Q: The target is a helix-turn-helix domain-containing protein from Aurantimonadaceae, and the binder is an antibody Fv.

Target: MTEAEAVSLKEAARRVRLSVDTIRRLNAKHGIGRQMGPRSPIEVSMPAVVMLRHGDLEALELLRLGRRQEPAVRRYLELAGSVQG

Starting binder: VH: EVQLQESGPSLVKPSQTLSLTCSVTGDSITKILRSWIRKFPGNKLEYMGYINSRGSADYHPSLKSRISITRDTSKNQYYLQLNSVTTEDTATYYCARGLGDYWGQGTSVTVSS VL: DIVLTQSPATLSVTPGDSVSLSCRASQSVSNNLHWYQQKSHESPRLLIKYATNRESGIPSRFSGSGSGTDFTLSINSVETEDFGMYFCQQISNFPITFGGGTKLEIK

Modelled complex:
């Protein structure tokens, strides 16, 4: 997860039009977030959130493995950039 | 119910090709990537590689010159071929869903003269 | 390759004891660490995903903690069915690697 891809739970929820609780549950189930320190706020990968919204679990695993040049992964990197509003 | 079952020979001679099949029921092999993992004597696990939903494979760098992972979507099966085996390839071989969410039963393969 | 070092290699306990198993990564893996159990003559079973997330059907006596390089699997009040091997796995970098395992055995 690059710094440009990391967003707050609230911002991810806003961009994909889901509740913050839904984003929290996605993170709990799929581990799409990070916490920079024990008391820091949770950030999530915006591409991972978009992948999960589309139900693309394989793209998520490829992203996790660093296979960012795969066409399926690049597609979501672009989609996550375009939903920044 | 999802089931993964490995099959193939239990004994292979050095320099031959090890060929294993993973038969999958209750789930399509084209929905998520599928893995091969092996466990050596002494409980050491090695991730060998995967085939993704589109049929493309990627492999552990140390095996890349002699491994092939393929599939037959009409049979819902995927395959491991490991060329030029040595006694160091003696292990229990597992197929797995995803990167390890669910593992097959495992099949013991001995490489010996 | 990312090396995962598990300690101790063997942990001998009596049912009812609480234990902690360590997994240390040679570089940060963030939360990309899974824990598996493998009992004798069985396949590995996923226990904990992403350092802390217990898989469905796993008893609540299992919990995971840590991030970055230091991870712990805790078992509160070990039961007789818990004896066996425990492995950590990192999925942060290819190639995917496993720790050497901790054997949990009856004292």
């Amino acid at each position: 997860m690059t710094e440009a891809e990391a967003v707050s739970l609230k911002e991810a929820a806003r961009r994909v039009r889901l509740s913050v609780d839904t984003i929290r549950r996605l993170n709990a189930k799929h581990g799409i977030g990070r916490q920079m320190g024990p008391r820091s706020p949770i950030e999530v990968s915006m591409p991972a959130v978009v992948m999960l919204r589309h139900g693309d679990l394989e793209a998520l695993e490829l992203l996790r493995l660093g296979r960012r040049q795969e066409p399926a992964v690049r597609r979501y990197l672009e989609l996550a950039g375009s939903v920044q509003g | 119910e999802v089931q993964l079952q490995e099959s193939g020979p239990s004994l292979v001679k050095p320099s031959q090709t090890l060929s294993l099949t993973c038969s999958v029921t209750g789930d399509s092999i084209t929905k998520i990537l599928r893995s091969w993992i092996r466990k050596f004597p002494g409980n050491k696990l090695e991730y060998m590689g995967y085939i993704n939903s589109r049929g493309s494979a990627d492999y552990h760098p140390s095996l890349k010159s002699r491994i092939s992972i393929t599939r037959d979507t009409s049979k819902n099966q995927y395959y491991l071929q490991l060329n030029s085996v040595t006694t160091e390839d003696t292990a229990t071989y597992y197929c797995a869903r995803g990167l390890g969410d669910y593992w097959g039963q495992g099949t013991s393969v001995t490489v010996s003269s | 390759d990312i090396v995962l070092t598990q300690s101790p290699a063997t942990l001998s306990v009596t049912p009812g004891d609480s234990v902690s198993l360590s997994c240390r990564a040679s570089q940060s893996v963030s939360n990309n660490l899974h824990w598996y159990q493998q009992k004798s003559h069985e396949s590995p079973r996923l226990l904990i995903k992403y350092a802390t997330n217990r898989e469905s059907g796993i008893p609540s006596r299992f919990s995971g903690s840590g991030s970055g390089t230091d991870f712990t699997l805790s078992i509160n009040s070990v039961e007789t069915e818990d004896f066996g091997m425990y492995f950590c796995q990192q999925i942060s970098n290819f190639p995917i690697t496993f720790g050497g395992g901790t054997k949990l055995e009856i004292k």

Where do they meet?

A: Mainly at the target helix bearing Glu58, Glu61, Leu62, Arg64 and Leu65, flanked by Arg67 and the stretch from Ala28 to Gly31. H: and L: mark the binder's heavy and light chains, each numbered sequentially; unprefixed residues are the target's. All structures and binding effects here, however plausible, are computed rather than measured.

Q: The first step is H:tyrosine 50 to valine, in CDR-H2, where the ring rests on Leu62. How does binding shift, if at all?

A: It shifts sharply downward in the prediction, and no reliable pose emerges. Valine may be too short to replace the ring.

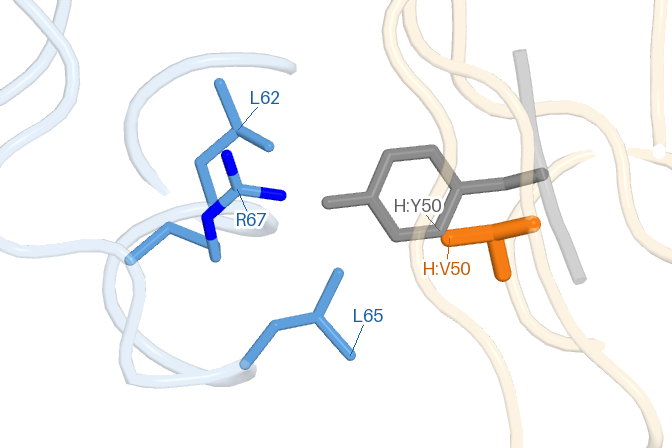
H:tyrosine 50 to valine near Leu62, Leu65 and Arg67, with the old side chain gray, the new orange and target residues blue. The close-ups each come from a single predicted structure, whose polar contacts are dashed; some don't hold up in repeat predictions, and the text doesn't count them.

Q: L:Ser92, in CDR-L3, grazes Arg64. True or false: L:serine 92 to glycine weakens predicted binding.

A: False; predicted binding strengthens, making this the baseline, the design that later steps build on. Glycine only brushes Arg64 and Leu65, but L:Phe94 gains a backbone-to-backbone hydrogen bond with Leu65, L:Asn31 bonds to the Gly31 backbone, and L:Asn32 packs against Arg64. Added flexibility may let the loops settle closer.

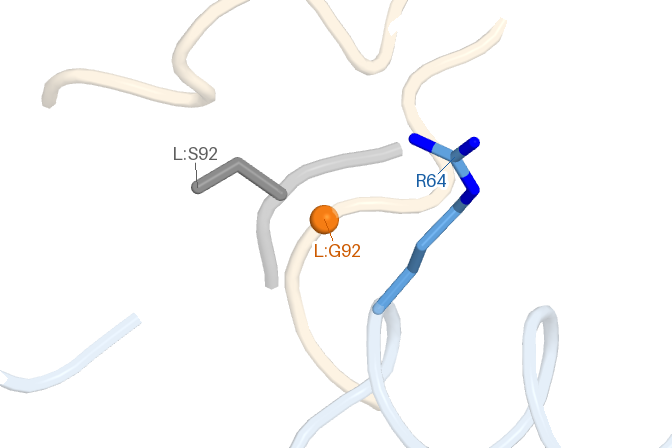
L:serine 92 to glycine beside Arg64.

Q: H:Leu99, in CDR-H3, lies against Glu61 and Leu65. Is H:leucine 99 to tyrosine an upgrade or a downgrade?

A: A large predicted downgrade. The model finds no convincing pose, so there are no contacts to explain why.

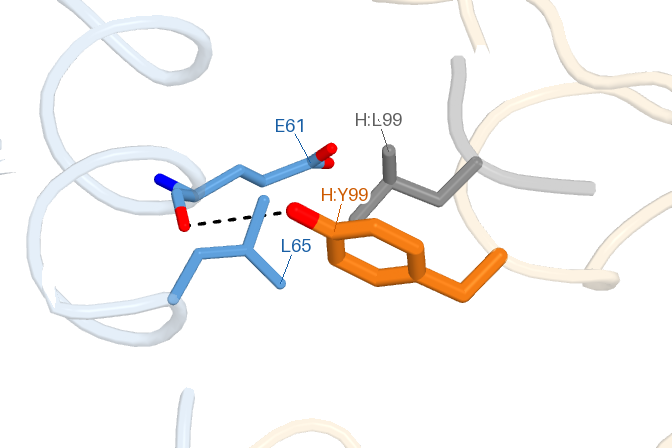
H:leucine 99 to tyrosine with Glu61 and Leu65.

Q: H:Ile32, in CDR-H1, just reaches Glu58. Is H:isoleucine 32 to valine expected to bind less well than the baseline?

A: No, comparable binding is predicted, and the baseline stands. Valine keeps the same faint contact, so the missing methyl group probably matters little.

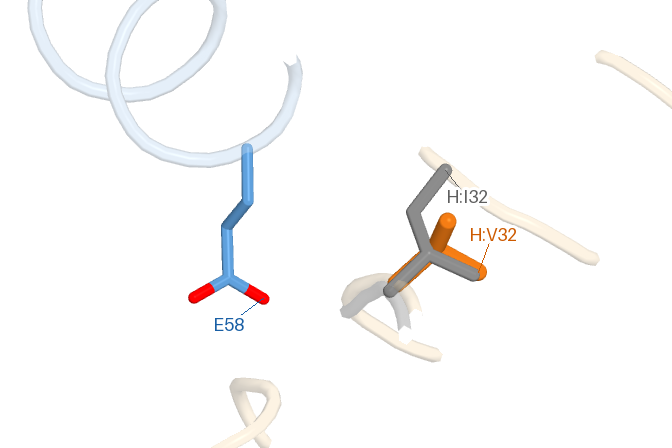
H:isoleucine 32 to valine beside Glu58.

Q: In the baseline, H:Tyr50 packs against Leu62 and hydrogen-bonds to Glu70. Does H:tyrosine 50 to leucine bring stronger predicted binding?

A: No, predicted binding weakens greatly. Leucine only skims Leu62 and Leu65. Although H:Asp58 gains packing against Arg67, Leu65 loses its H:Leu99 contact and its bond to L:Phe94. Hydrophobicity alone seems insufficient here.

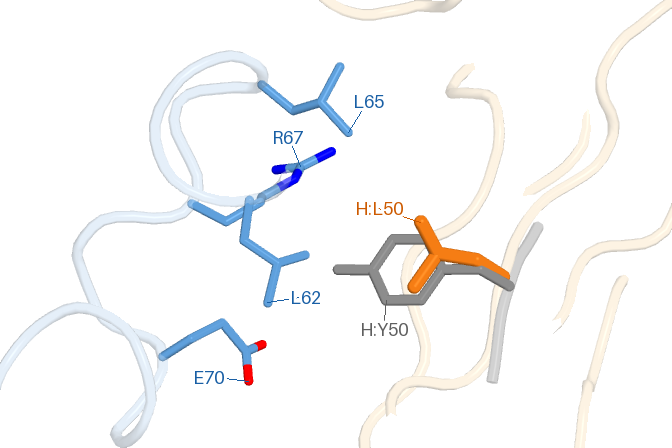
H:tyrosine 50 to leucine among Leu62, Leu65, Arg67 and Glu70.

Q: L:Ile96, in CDR-L3, sits against Leu65. How would you rate L:isoleucine 96 to tryptophan?

A: Very harmful, most likely, with no dependable pose predicted. The bulky indole probably overfills the space beside Leu65.

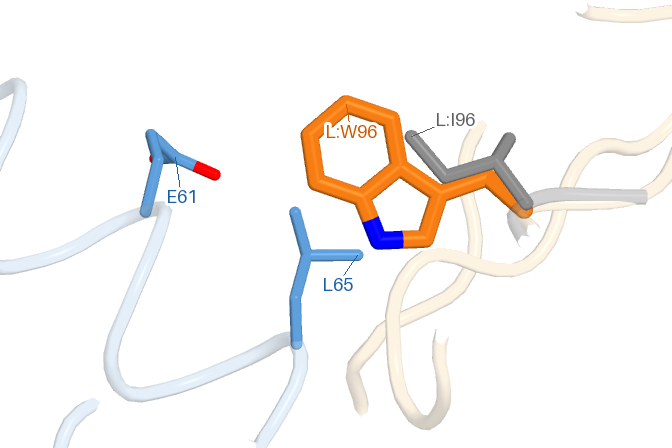
L:isoleucine 96 to tryptophan, overlaid on the baseline pose near Glu61 and Leu65.

Q: Take H:tyrosine 50 to phenylalanine together with H:arginine 54 to serine. The tyrosine contacts Leu62 and Glu70, while the arginine sits near the like-charged Arg75. How does binding shift?

A: It hardly shifts in the model, so neither mutation is kept. Phenylalanine still covers Leu62 without bonding to Glu70, and serine makes no lasting contact. The bonds from L:Tyr50 to Glu61 and L:Phe94 to Leu65 disappear. The ring seems more important than its hydroxyl, though relief of charge repulsion could mask a cost.

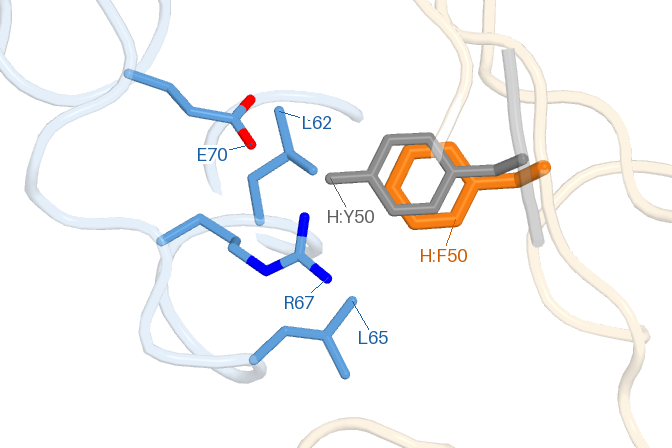
H:tyrosine 50 to phenylalanine among Leu62, Leu65, Arg67 and Glu70.

Q: H:Asn52, in CDR-H2, hydrogen-bonds to Glu70. True or false: H:asparagine 52 to tyrosine is predicted to make a weaker binder.

A: True, it is predicted to be weaker. Tyrosine bonds to Glu70 and packs against Glu58, Leu62 and Glu70, and neighbours gain packing too. However, H:Leu33 loses its packing and backbone bond with Glu58, and H:Tyr50 its bond to Glu70. The large ring may displace useful contacts.

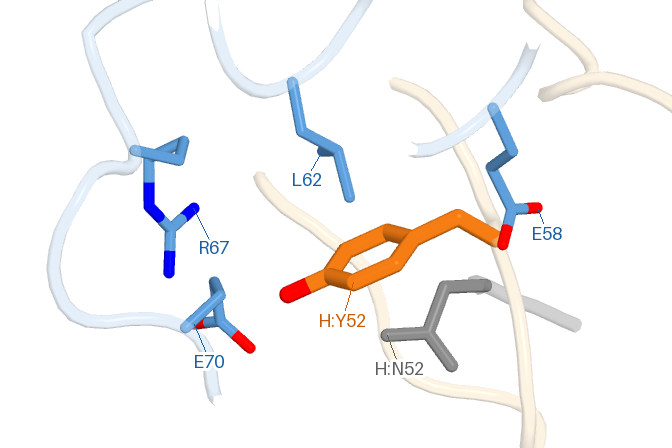
H:asparagine 52 to tyrosine among Glu58, Leu62, Arg67 and Glu70.

Q: L:Asn53, in CDR-L2, bonds to the backbone of Ala28 and Lys29. Is L:asparagine 53 to glutamate an upgrade or a downgrade?

A: A predicted downgrade. Glutamate trades those bonds for packing against Lys29 and a bond to the Gly31 backbone, while L:Asn32 stops packing against Arg64. With no salt bridge formed, the charge may be poorly compensated.

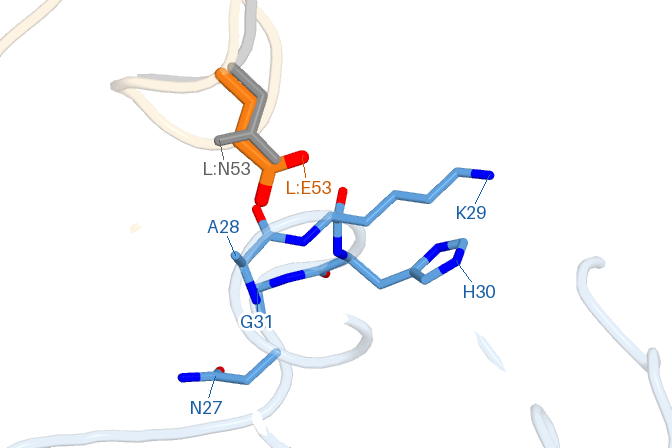
L:asparagine 53 to glutamate beside target residues Asn27 through Gly31.

Q: Back at L:Ile96, against Leu65, is L:isoleucine 96 to valine expected to bind less well than the baseline?

A: No, better binding is predicted, and this becomes the baseline. Valine touches Leu65 only lightly. The contacts don't explain the gain, but the tryptophan result also suggests that space is tight.

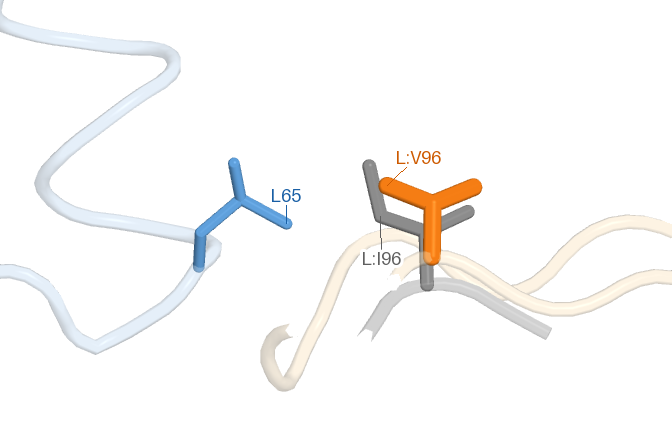
L:isoleucine 96 to valine beside Leu65.

Q: On this baseline, H:Leu99 still meets Glu61 and Leu65. Does H:leucine 99 to tyrosine now strengthen predicted binding?

A: No, computed binding again falls steeply. Tyrosine keeps both contacts and bonds to the Glu61 backbone, while L:Phe94 and L:Val96 gain packing against Leu65. These apparent gains leave the drop unexplained.

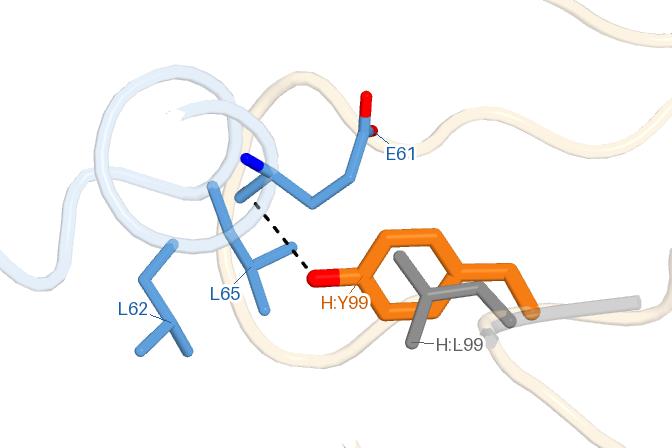
H:leucine 99 to tyrosine with Glu61, Leu62 and Leu65.

Q: L:Ile91, in CDR-L3, presses against Arg64. How would you rate L:isoleucine 91 to asparagine?

A: Very harmful, the prediction says. Asparagine scarcely reaches Arg64 and Leu65, though L:Phe94 gains packing against Leu65. Arginine's hydrocarbon stem probably prefers a nonpolar partner.

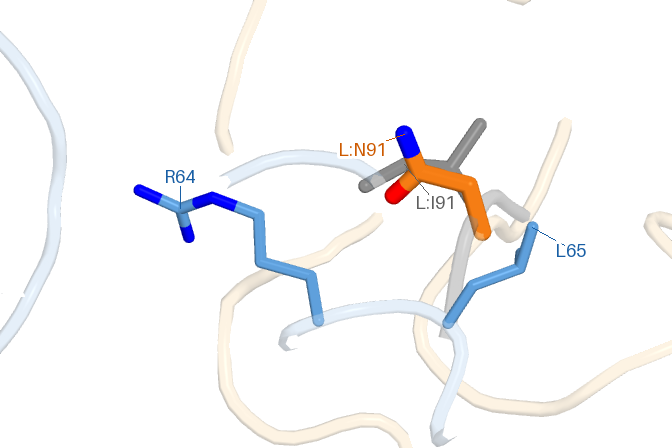
L:isoleucine 91 to asparagine near Arg64 and Leu65.

Q: H:Asn52 now only brushes Glu58 and Glu70. How does binding shift with H:asparagine 52 to isoleucine?

A: Upward in the model, giving a new baseline. Isoleucine packs against Glu58, Leu62 and Glu70. H:Arg54 gains a salt bridge with Glu70 and contact with Pro71, and H:Asp58 no longer sits near the like-charged Glu70. Compact packing and better charge pairing plausibly outweigh two losses: H:Leu33's contact with Leu62 and H:Tyr50's bond to Glu70.

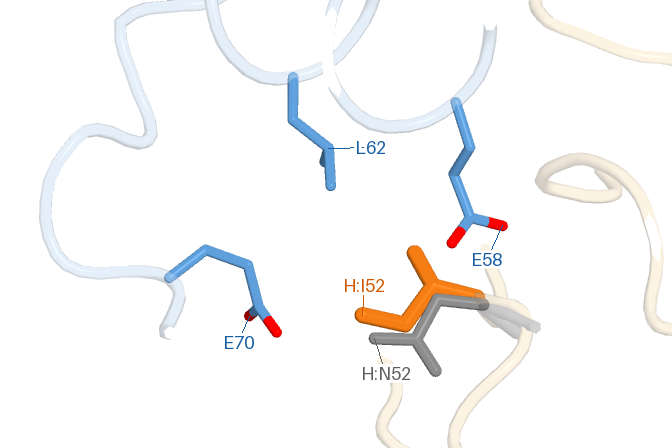
H:asparagine 52 to isoleucine among Glu58, Leu62 and Glu70.

Q: H:Leu99 lies against Glu61 and Leu65, and L:Asn53 bonds to the Ala28 backbone. True or false: H:leucine 99 to tyrosine plus L:asparagine 53 to leucine weakens predicted binding.

A: False; the pair is predicted to bind more strongly, and both join the baseline. Tyrosine packs against Glu61 and Leu65 and bonds to the Glu61 backbone, while leucine skims Ala28 through Gly31. H:Tyr50 and L:Val96 gain packing against Leu65, and H:Ile32 against Glu58, though L:Asn32 loses its bond to Arg64. Neither mutation can take sole credit. Tyrosine fares badly twice alone, so its effect may depend on L:Leu53, H:Ile52 or both.

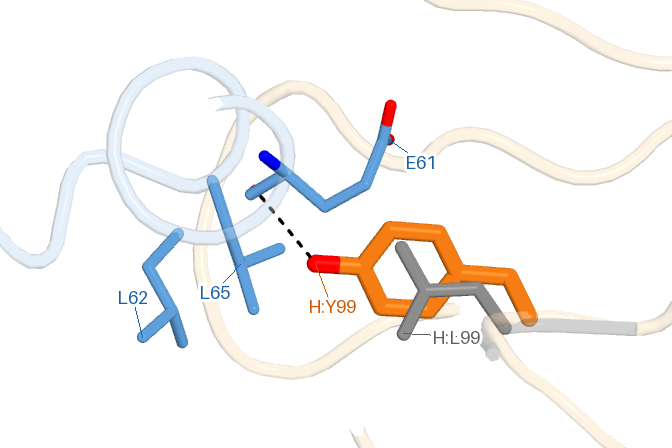
H:leucine 99 to tyrosine with Glu61, Leu62 and Leu65.

Q: H:Ile52 nestles among Glu58, Leu62 and Glu70. Is H:isoleucine 52 to threonine an upgrade or a downgrade?

A: A downgrade, as modelled. Threonine merely grazes Glu58 and Leu62, and H:Tyr50 loses Leu65, though H:Leu33 gains packing against Glu58. Smaller and more polar, threonine probably underfills this spot.

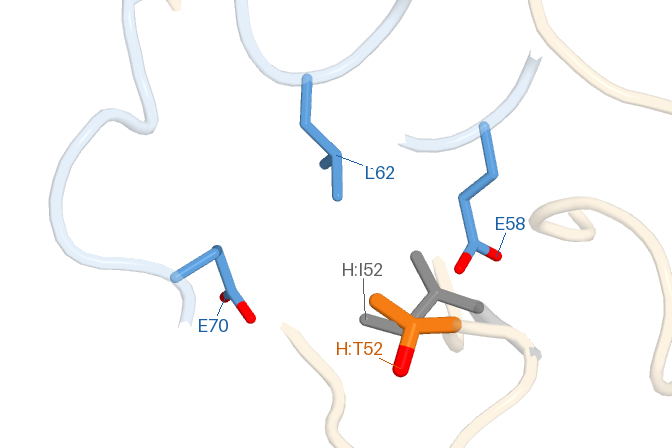
H:isoleucine 52 to threonine among Glu58, Leu62 and Glu70.

Q: L:Tyr50, in CDR-L2, packs against His30 and Arg64 and bonds to Glu61. L:Phe94 contacts Leu65 and Arg67 and shares a backbone bond with Leu65. Is L:tyrosine 50 to phenylalanine with L:phenylalanine 94 to asparagine expected to bind less well than the baseline?

A: Yes, predicted binding is weaker. L:Phe50 packs against His30, Gly31 and Arg64 but cannot bond to Glu61, and L:Asn94 hardly touches Leu65. H:Tyr99 and L:Val96 stop packing against Leu65, and H:Tyr99 loses its Glu61 bond. New hydrogen bonds to Arg67, Arg64 and the Lys29 backbone apparently fail to compensate. Either mutation could be responsible.

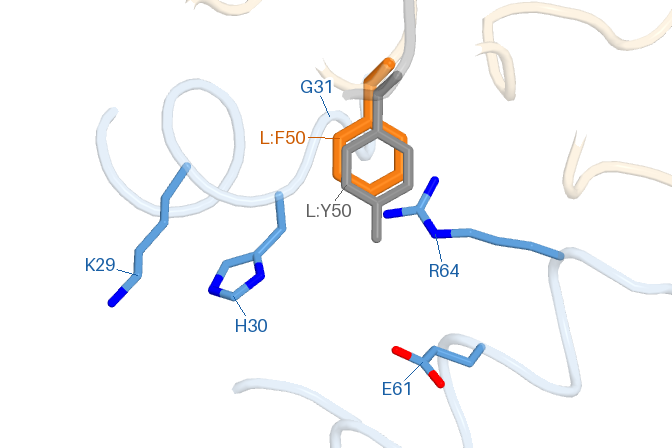
L:tyrosine 50 to phenylalanine near Lys29, His30, Gly31, Glu61 and Arg64.

Q: Which design is best overall?

A: The one carrying H:Ile52, H:Tyr99, L:Leu53, L:Gly92 and L:Val96. It is predicted to bind far better than the start, with a confidently modelled interface.

Final binder: VH: EVQLQESGPSLVKPSQTLSLTCSVTGDSITKILRSWIRKFPGNKLEYMGYIISRGSADYHPSLKSRISITRDTSKNQYYLQLNSVTTEDTATYYCARGYGDYWGQGTSVTVSS VL: DIVLTQSPATLSVTPGDSVSLSCRASQSVSNNLHWYQQKSHESPRLLIKYATLRESGIPSRFSGSGSGTDFTLSINSVETEDFGMYFCQQIGNFPVTFGGGTKLEIK

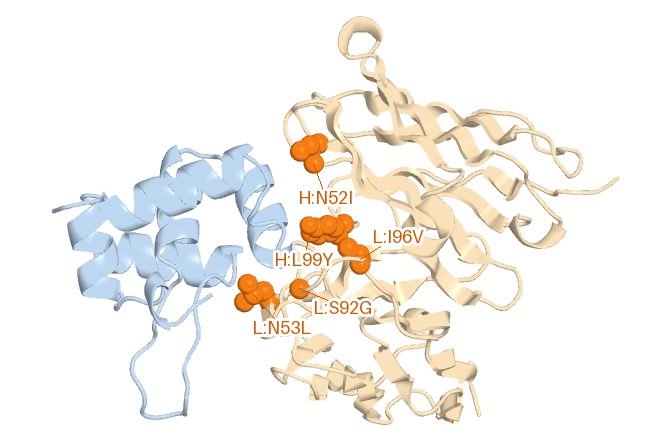
The final complex, with the target pale blue, the binder pale orange and side chains that differ from the start as orange spheres.

Q: What does this target want from a binder?

A: The predictions favor close nonpolar packing around Leu62 and Leu65: an aromatic ring at H:50, a medium-sized hydrophobe at H:52 and a small one at L:96. Arg64 appears to want a nonpolar partner at L:91, with glycine next door at L:92. L:Tyr50 and L:Phe94 are best retained, though they are only tested together.

Around that core, the favored design has H:Leu33 and H:Ser53 hydrogen-bonding to Glu58, and salt bridges from H:Arg54 to Glu70 and H:Asp58 to Arg67. Tyrosine at H:99 is favored only alongside H:Ile52 and L:Leu53.

The predictions argue against valine or leucine at H:50, tyrosine or threonine at H:52, glutamate at L:53, asparagine at L:91 and tryptophan at L:96.